# Shaping a minibinder around a histidine loop

A histidine sits between a proline pair and a lysine on a loop of the target, a probable nicotinate-nucleotide adenylyltransferase from Thalassomonas. An 86-residue helical minibinder lies against this loop and the surrounding surface.

Target sequence: MKTSDSGQTGKTHQTPGKTHDIGILGGTFDPIHLGHLNPARELLKWLGLDHLILMPAAIPPHKAGTSASAQQRAQMVKLACEQEQVFHCDERELKRQSTSYTLDTLLEIKKEHPHQRIFFVIGMDSLFTFTKWHKWQEILTLCHLVVNTRPGYELADMPIDTRQLLARHQVADVAALKQNLAGNIILAPESRWDISSTQIRQQLKSGRDCQHLLPAPVLAYIRQHQLYR

Starting binder: NLEDRFSPEFKALLKVLNAMLDEYKRLAELHYKTGDEKYKKQKKEVQKKIAKFNKEIAKEKTEEADIFLDYVEDEADEEFIKYSKM

Structure prediction before any mutation:
């Protein structure tokens, strides 16, 4: 007898959301702070997403031991995500033995969510190198790119390949972006939060107060584990 | 800018670092252009040289060395992540 009781009253606890779109924001998050979270929240609202995946990047060893470990960075991201249910931490890139091609990450996510639009968030500096990324054309078959923009200065230095990329793929608004499952690029409205991980690390080393710059649980974790001293 | 604030010794160290980052970039572009995996291996060796370089500077334990290392390791992070995707 197959009981339909129960904890499977429906196929899952995941209900059909009004949207199944997936946002992904990568970063080193060393540590994560409001300069990451506030623009991410703005993007989530602007794109009309129910949630945004924060994905810590793997960093090859090159530091003199002044940085948090991959596990510590992931834990701080998870603590930040616990403060707001719209954010979720995905550690998959940290669990690989080497740095990840973005194609491989997107293929995994697409296999898990085959019918969902993926909004992959990058910065302007990444946009300027995107046409050199491993199989970048295949990446665009799997996702839309959402580009965080900053006031003014990098547009003048845009490589010709990037200008050609935008001429072919750029759309002007979110409604146009959502007409397709993948293949478009959109430049997000400017967001300015003058907060950096470097600033926070320097303030922590000097004993200066950082509590307005990052979530309280993240700061508590930093102090408990004596990070960035 | 921050680079102008470093002493002559640390400005010289910055030039050494920038030469290693330029070599990393050159090897990454050769990997992209040729598809030859030897260049991927060679750029990993440059990463190891940068790690060793930073470790030697960390032995100084001065405020200037700490500021230099924070700046330099962030620059290297950006380059390594950028070119790891190629």
């Amino acid at each position: 007898m197959k009981t339909s009781d129960s904890g499977q009253t429906g196929k899952t606890h995941q209900t059909p959301g009004k949207t199944h779109d997936i946002g992904i924001l990568g970063g080193t998050f060393d540590p994560i702070h409001l300069g990451h979270l506030n623009p991410a929240r703005e993007l989530l609202k602007w794109l009309g997403l129910d949630h945004l995946i924060l994905m810590p990047a793997a960093i090859p060893p090159h530091k003199a031991g002044t940085s948090a470990s991959a596990q510590q960075r992931a834990q701080m991201v998870k603590l930040a995500c616990e403060q707001e249910q719209v954010f979720h931490c995905d550690e998959r890139e940290l669990k690989r033995q080497s740095t990840s091609y973005t194609l491989d990450t997107l293929l995994e996510i697409k296999k898990e969510h085959p019918h969902q639009r993926i909004f992959f968030v990058i910065g302007m500096d990444s946009l300027f190198t995107f046409t050199k990324w491993h199989k970048w054309q295949e990446i665009l078959t799997l996702c839309h790119l959402v580009v965080n923009t900053r006031p003014g200065y990098e547009l003048a230095d845009m490589p010709i390949d990037t200008r050609q990329l935008l001429a072919r793929h750029q759309v002007a608004d979110v409604a146009a972006l959502k007409q397709n499952l993948a293949g478009n690029i959109i430049l997000a409205p400017e967001s300015r939060w003058d907060i950096s991980s470097t600033q926070i690390r320097q303030q922590l080393k000097s004993g200066r107060d950082c509590q307005h710059l990052l979530p309280a649980p993240v700061l508590a974790y930093i102090r408990q584990h004596q990070l960035y001293r | 800018n921050l680079e102008d604030r470093f002493s002559p010794e640390f400005k010289a160290l910055l030039k050494v670092l920038n030469a290693m980052l330029d070599e990393y970039k050159r090897l990454a572009e050769l990997h992209y252009k040729t598809g030859d995996e030897k260049y991927k291996k060679q750029k990993k060796e440059v990463q190891k040289k940068i790690a060793k370089f930073n470790k030697e500077i960390a032995k100084e334990k001065t405020e200037e060395a700490d500021i230099f290392l924070d700046y330099v390791e962030d620059e290297a992070d950006e380059e390594f992540i950028k070119y790891s995707k190629m």

Every structure and binding effect here is computed, not measured. Each variant edits the binder and is compared with the parent sequence, the best design so far.

## 1. Position 86

True or false: phenylalanine in place of Met86 would boost affinity for the target.

Prediction: True, affinity rises sharply. At the binder's tail, methionine packs only on target Lys132, while phenylalanine also reaches Thr129 and Trp133. Its broad ring probably covers this patch more fully. Binder Gln47 also gains a hydrogen bond to the target's Pro61 backbone. This variant becomes the parent sequence.

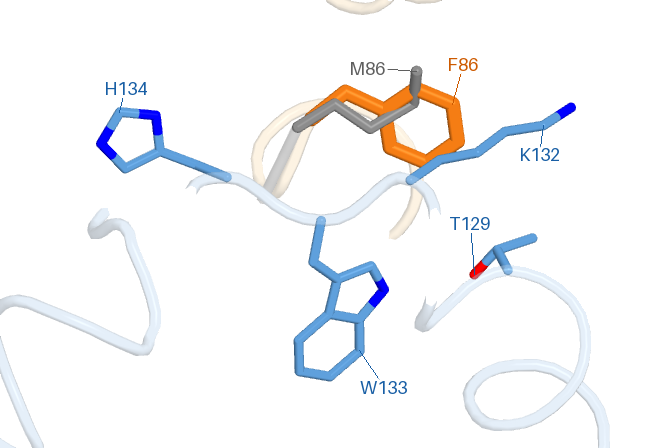
Phenylalanine (orange) replaces Met86 (gray) beside target Thr129, Lys132 and Trp133 (blue). In every panel, a dashed line is a polar contact in that particular model; some don't hold up in repeat predictions, and the text doesn't count them.

## 2. Positions 51 and 75

Can you tell whether leucine in place of Ala51, with lysine in place of Glu75, improves or worsens binding?

Prediction: It improves binding. Leucine in helix 2 packs on target His62 as alanine does, but offers more nonpolar surface. Position 75 in helix 3 has no steady contact either way. Leucine is the likelier contributor, though the edits are not separated. Both carry forward.

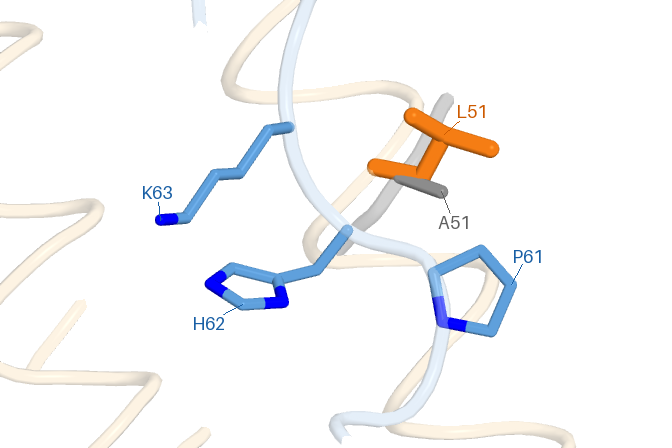
Leucine replaces Ala51 near target Pro61, His62 and Lys63.

## 3. Positions 24, 81 and 86

Is there any binding penalty from phenylalanine in place of Tyr24, leucine in place of Ile81 and histidine in place of Phe86?

Prediction: Yes, a large one, and no reliable pose emerges. In the parent sequence, Tyr24 grazes target Pro60, Ile81 rests on target Ala57 and Ile59, and Phe86 covers its patch. A more polar ring at 86 or altered branching at 81 could be responsible.

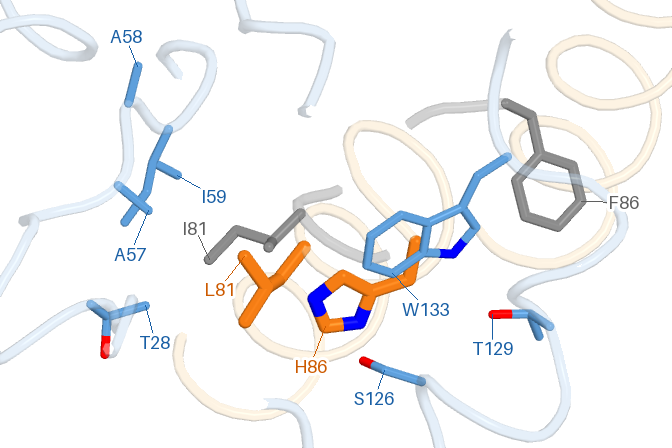
His86 and Leu81, laid onto the parent's pose, appear with target Ile59, Thr129 and Trp133.

## 4. Positions 47, 85 and 86

True or false: arginine in place of both Gln47 and Lys85, with methionine in place of Phe86, changes binding very little.

Prediction: False; binding deteriorates badly. Arg47 keeps target Pro60 but loses Pro61, Arg85 drops the hydrogen bond to target Thr102, and Met86 touches only target Lys132. Any of these losses may contribute.

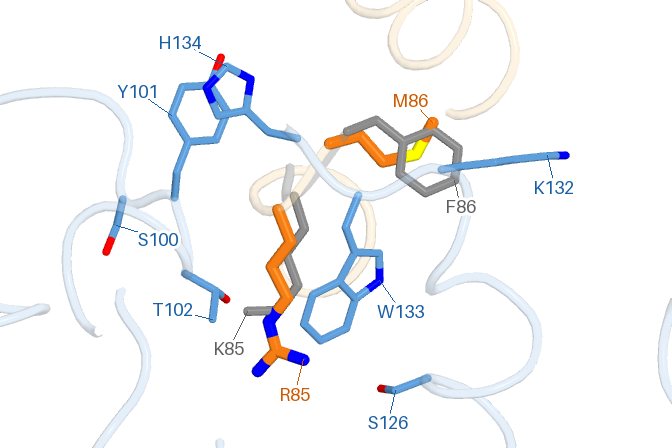
Arg85 and Met86 appear with target Thr102, Lys132 and Trp133.

## 5. Position 86

Does methionine in place of Phe86, on its own, favour binding or disfavour it?

Prediction: It disfavours binding. Packing on target Thr129 and Trp133 disappears, supporting the value of the ring. The drop is smaller than in variant 4, suggesting that the arginines there add a cost.

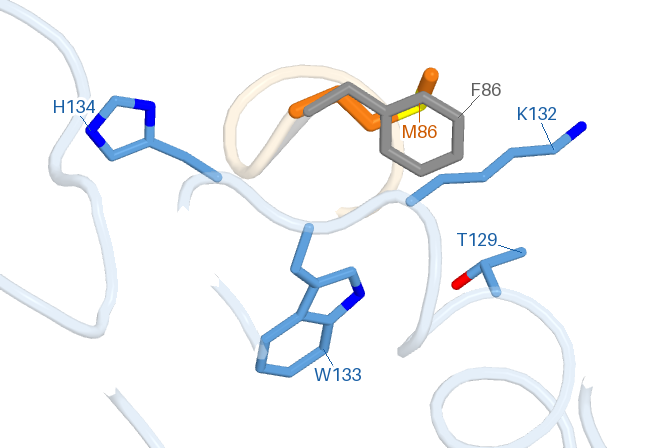
Methionine replaces Phe86 beside target Thr129, Lys132 and Trp133.

## 6. Positions 29 and 73

True or false: alanine in place of Glu29, with asparagine in place of Glu73, would boost affinity.

Prediction: False; affinity falls steeply. Alanine in helix 1 cannot keep the salt bridge to target Lys132. The shorter Asn73 in helix 3 still touches target Lys63, but hydrogen bonds to His62 and Ala64 vanish. Either lost acid could matter.

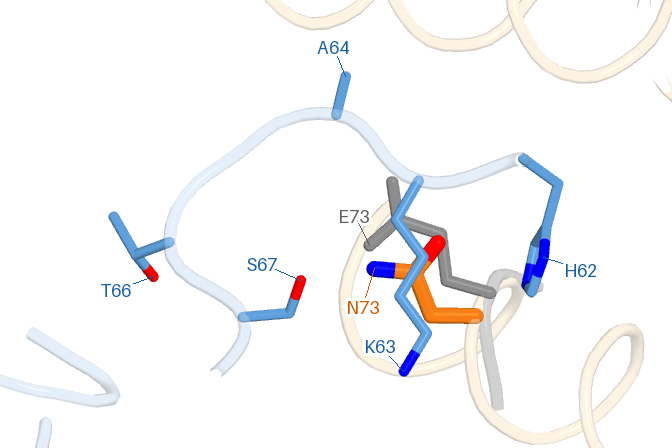
Asparagine replaces Glu73 near target His62, Lys63 and Ala64.

## 7. Position 80

Can you tell whether tyrosine in place of Phe80 improves or worsens binding?

Prediction: It worsens binding greatly, leaving no dependable pose. Phe80 in helix 3 nestles against target Pro60 and His62. Tyrosine adds only a hydroxyl, so this spot may lack room or a hydrogen-bond partner for it.

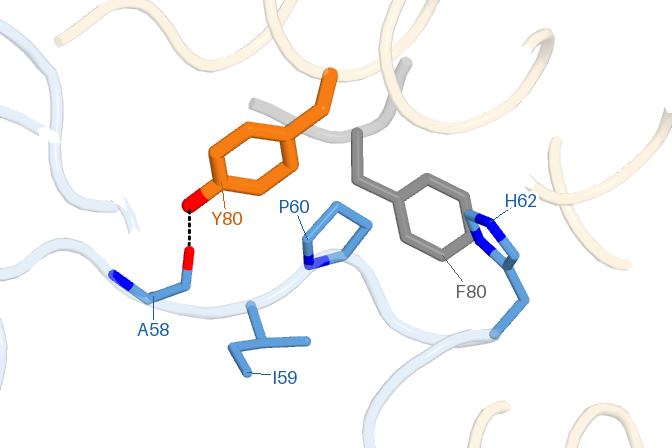
Tyrosine replaces Phe80 near target Ile59, Pro60 and His62.

## 8. Position 32

Is there any binding penalty from arginine in place of Tyr32?

Prediction: None, and no bonus either. From helix 1, both side chains lie against target Lys132. Arginine's long stem may stand in for the ring despite the like charges. The parent sequence keeps tyrosine.

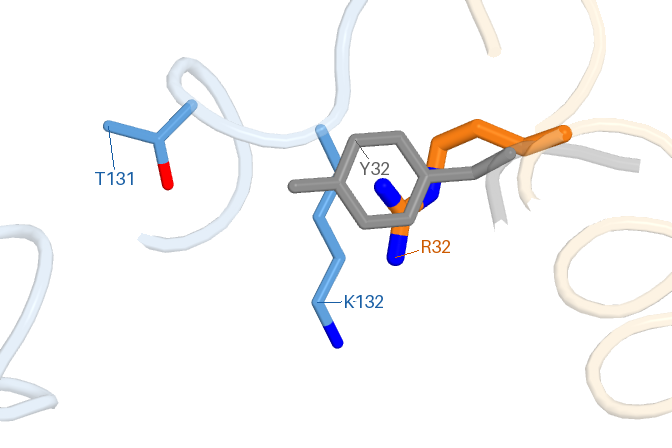
Arginine replaces Tyr32 beside target Thr131 and Lys132.

## 9. Positions 31, 47 and 85

True or false: lysine in place of His31, glutamate in place of Gln47 and asparagine in place of Lys85 together change binding very little.

Prediction: False; binding improves. His31 only brushes target Tyr101, whereas Lys31 hydrogen-bonds to target His134. Asn85 keeps lysine's contacts and adds a bond to the target's Thr102 backbone. Glu47 retains target Pro60 but loses Pro61.

Elsewhere, binder Glu37 bonds to target Tyr101, while binder Lys40 packs on that ring and bonds to the Thr99 backbone. This network may outweigh the lost salt bridge between binder Asp70 and target Arg201. All three edits carry forward.

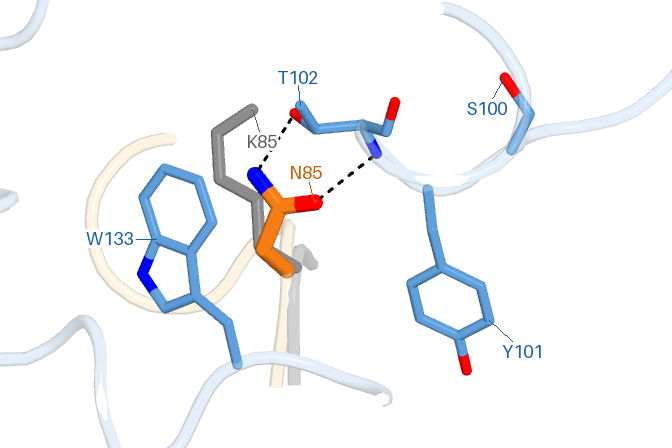
Asparagine replaces Lys85 near target Tyr101, Thr102 and Trp133.

## 10. Positions 32, 37 and 51

Do tryptophan in place of Tyr32, glutamine in place of Glu37 and methionine in place of Leu51 favour binding or disfavour it?

Prediction: They disfavour it. Trp32 still packs on target Lys132, and Met51 adds target Pro61 to its His62 contact. However, Gln37 lets go of target Tyr101, and binder Glu29 and Lys40 lose their polar links. Those losses seem to outweigh the gains.

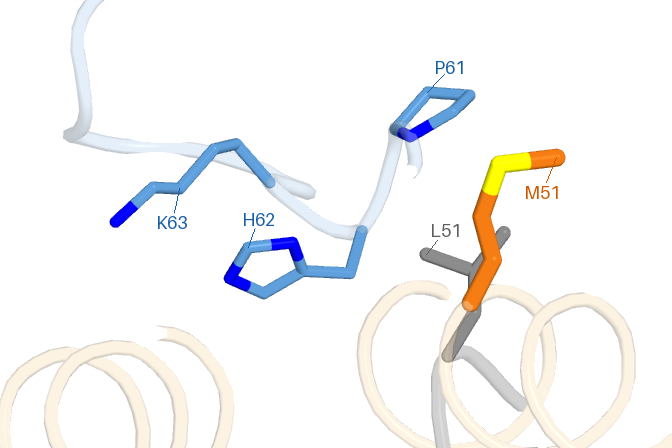
Methionine replaces Leu51 beside target Pro61 and His62.

## 11. Positions 37, 54 and 73

True or false: aspartate in place of Glu37, glycine in place of Asn54 and leucine in place of Glu73 would boost affinity.

Prediction: False; affinity drops heavily. The shorter Asp37 hardly reaches target Tyr101. Gly54 gives up a bond to the target's His62 backbone and may loosen helix 2. Leu73 trades hydrogen bonds for packing, and binder Asp77 loses its salt bridge to target Lys63. The blame cannot be divided.

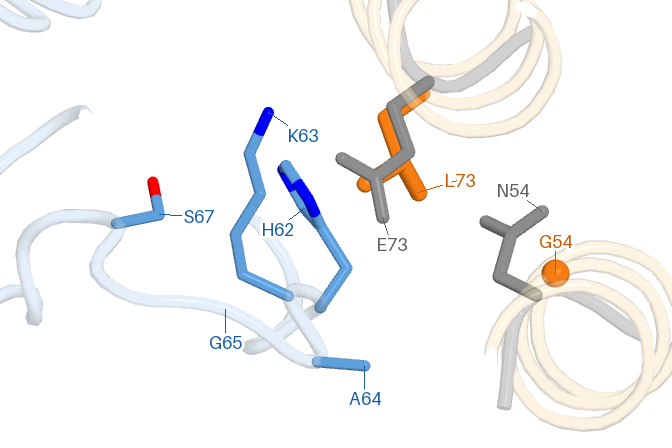
Leu73 and Gly54 appear with target His62, Lys63 and Ala64.

## 12. Position 81

Can you tell whether asparagine in place of Ile81 improves or worsens binding?

Prediction: It worsens binding. In the current parent sequence, Ile81 in helix 3 packs on target Thr28. Polar asparagine finds no steady partner, suggesting that this spot suits a nonpolar group.

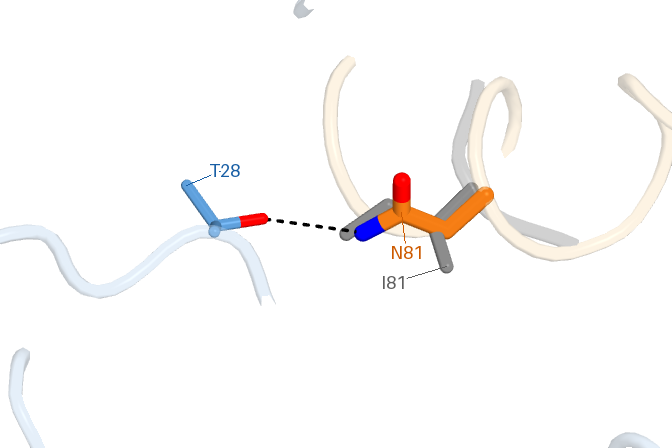
Asparagine replaces Ile81 near target Thr28.

## 13. Position 81

Is there any binding penalty from phenylalanine in place of Ile81?

Prediction: Yes, a severe one, with no trustworthy pose. Nonpolar character is not enough: the rigid ring is probably too bulky for the space isoleucine fills beside target Thr28.

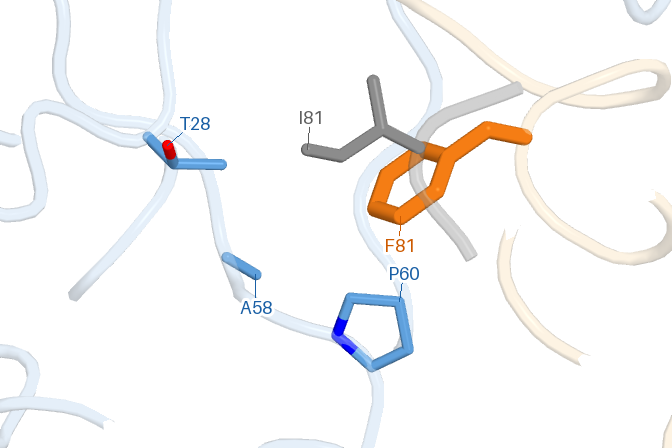
Phenylalanine replaces Ile81 near target Thr28, Ala58 and Pro60.

## 14. Position 86

True or false: glutamine in place of Phe86 changes binding very little.

Prediction: False; binding deteriorates sharply and the pose becomes uncertain. A polar amide is presumably a poor substitute for the ring against target Thr129, Lys132 and Trp133. Nonpolar methionine costs less, although in an earlier parent.

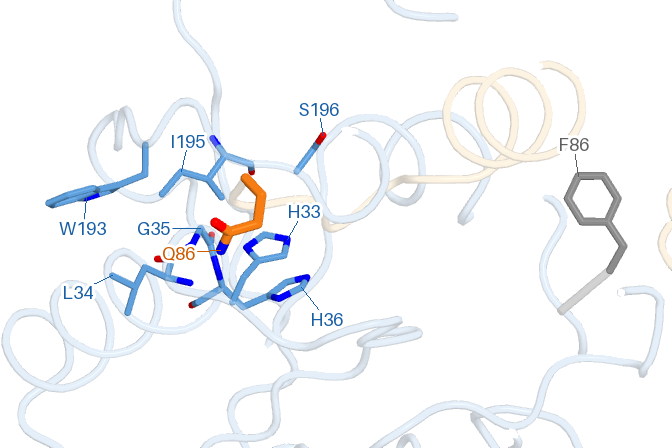
Gln86, laid onto the parent's pose, appears with target His33, His36 and Trp193.

## 15. Positions 40, 66 and 73

Do isoleucine in place of Lys40, glutamate in place of Asp66 and leucine in place of Glu73 favour binding or disfavour it?

Prediction: They disfavour it. Ile40 keeps target Tyr101 but loses the bond to Thr99. Glu66 drops a faint touch on target Lys205, and Leu73 packs on target His62 without glutamate's hydrogen bonds. The binder also shifts, exchanging other contacts, so no single cause stands out.

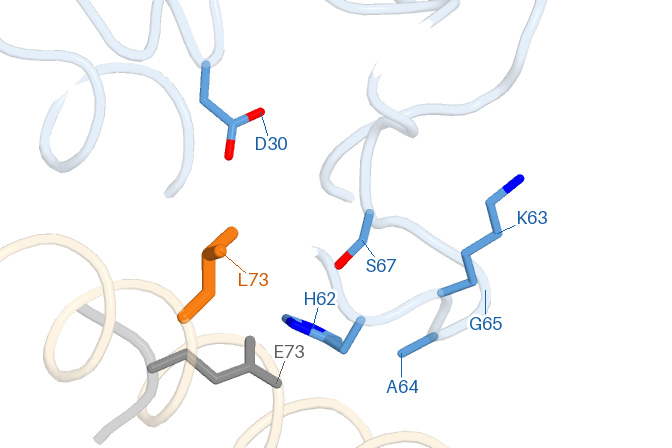
Leucine replaces Glu73 near target His62, Lys63 and Ala64.

## 16. Positions 32, 69 and 74

True or false: glutamate in place of each of Tyr32, Leu69 and Asp74 would boost affinity.

Prediction: False; affinity plunges. Glu32 still touches target Lys132, but binder Glu29 loses its salt bridge there. Position 69 remains peripheral. Glu74 gives up aspartate's hydrogen bond to target Thr198 and salt bridge to Arg201, suggesting that length matters as well as charge.

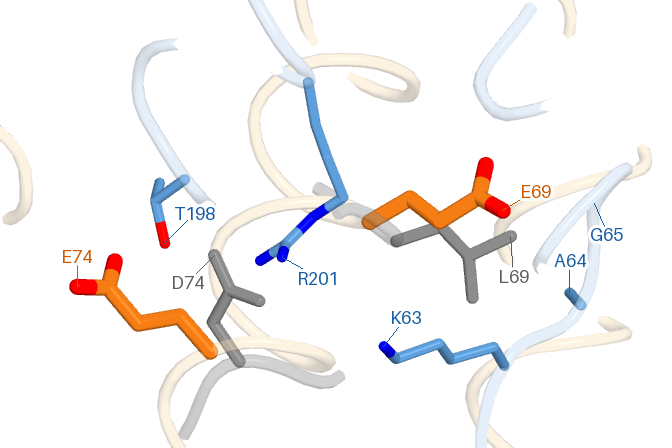
Glu74 and Glu69 appear with target Gly65, Thr198 and Arg201.

## 17. Position 85

Can you tell whether arginine in place of Asn85 improves or worsens binding?

Prediction: Neither; it looks neutral. Arginine swaps the bonds to target Thr102 for one to Ser126, keeping the packing on Trp133 and the backbone bond with His134. The exchange appears even, and the parent sequence keeps asparagine.

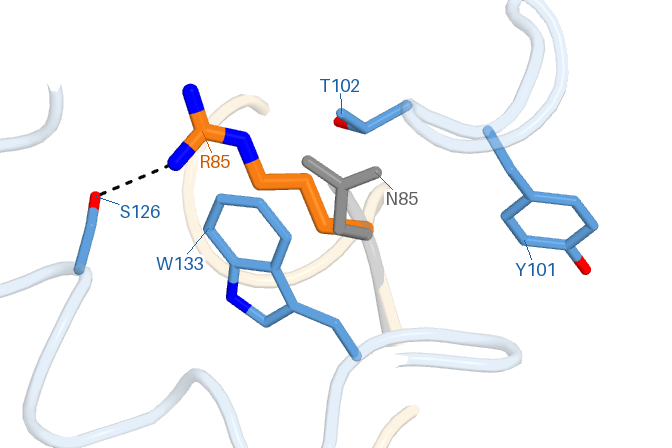
Arginine replaces Asn85 near target Thr102, Ser126 and Trp133.

## 18. Positions 29 and 40

Is there any binding penalty from glutamine in place of Glu29, with aspartate in place of Lys40?

Prediction: Yes, a penalty. Uncharged Gln29 loses the salt bridge to target Lys132. Asp40 bonds to target Tyr101, but binder Glu37 no longer does, and lysine's packing and bond to target Thr99 disappear. The nearby acids may compete for one hydroxyl.

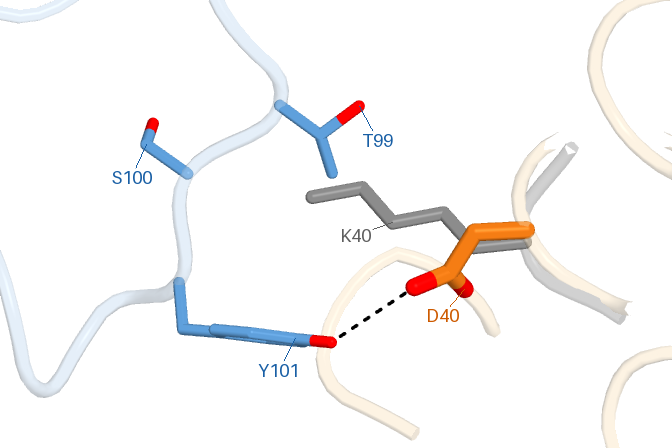
Aspartate replaces Lys40 near target Thr99 and Tyr101.

## What this target wants

The best design is variant 9, predicted to bind far better than the start, with a confidently modelled interface. It carries Lys31, Glu47, Leu51, Lys75, Asn85 and Phe86.

Final binder: NLEDRFSPEFKALLKVLNAMLDEYKRLAELKYKTGDEKYKKQKKEVEKKILKFNKEIAKEKTEEADIFLDYVEDKADEEFIKYSNF

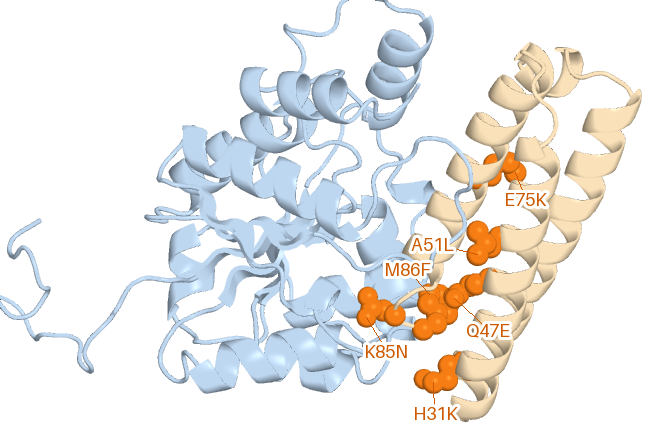
The final complex shows the target in pale blue, the binder in pale orange and its changed side chains as orange spheres.

The predictions most clearly favour three nonpolar binder residues: Phe86 against target Thr129, Lys132 and Trp133, Phe80 against Pro60 and His62, and Ile81 against Thr28.

Grouped edits suggest, less firmly, keeping leucine at 51 and the binder's polar network. Glu29 pairs with target Lys132, and Asp74 with Thr198 and Arg201. Glu37 and Lys40 hold target Tyr101, while Asn54 and Glu73 hydrogen-bond to the His62 loop. Positions 32 and 85 each tolerate arginine.

The predictions argue against a polar side chain at 86, a hydroxyl on the ring at 80, a bulky or polar residue at 81, and combinations that strip away the binder's salt bridges and hydrogen bonds.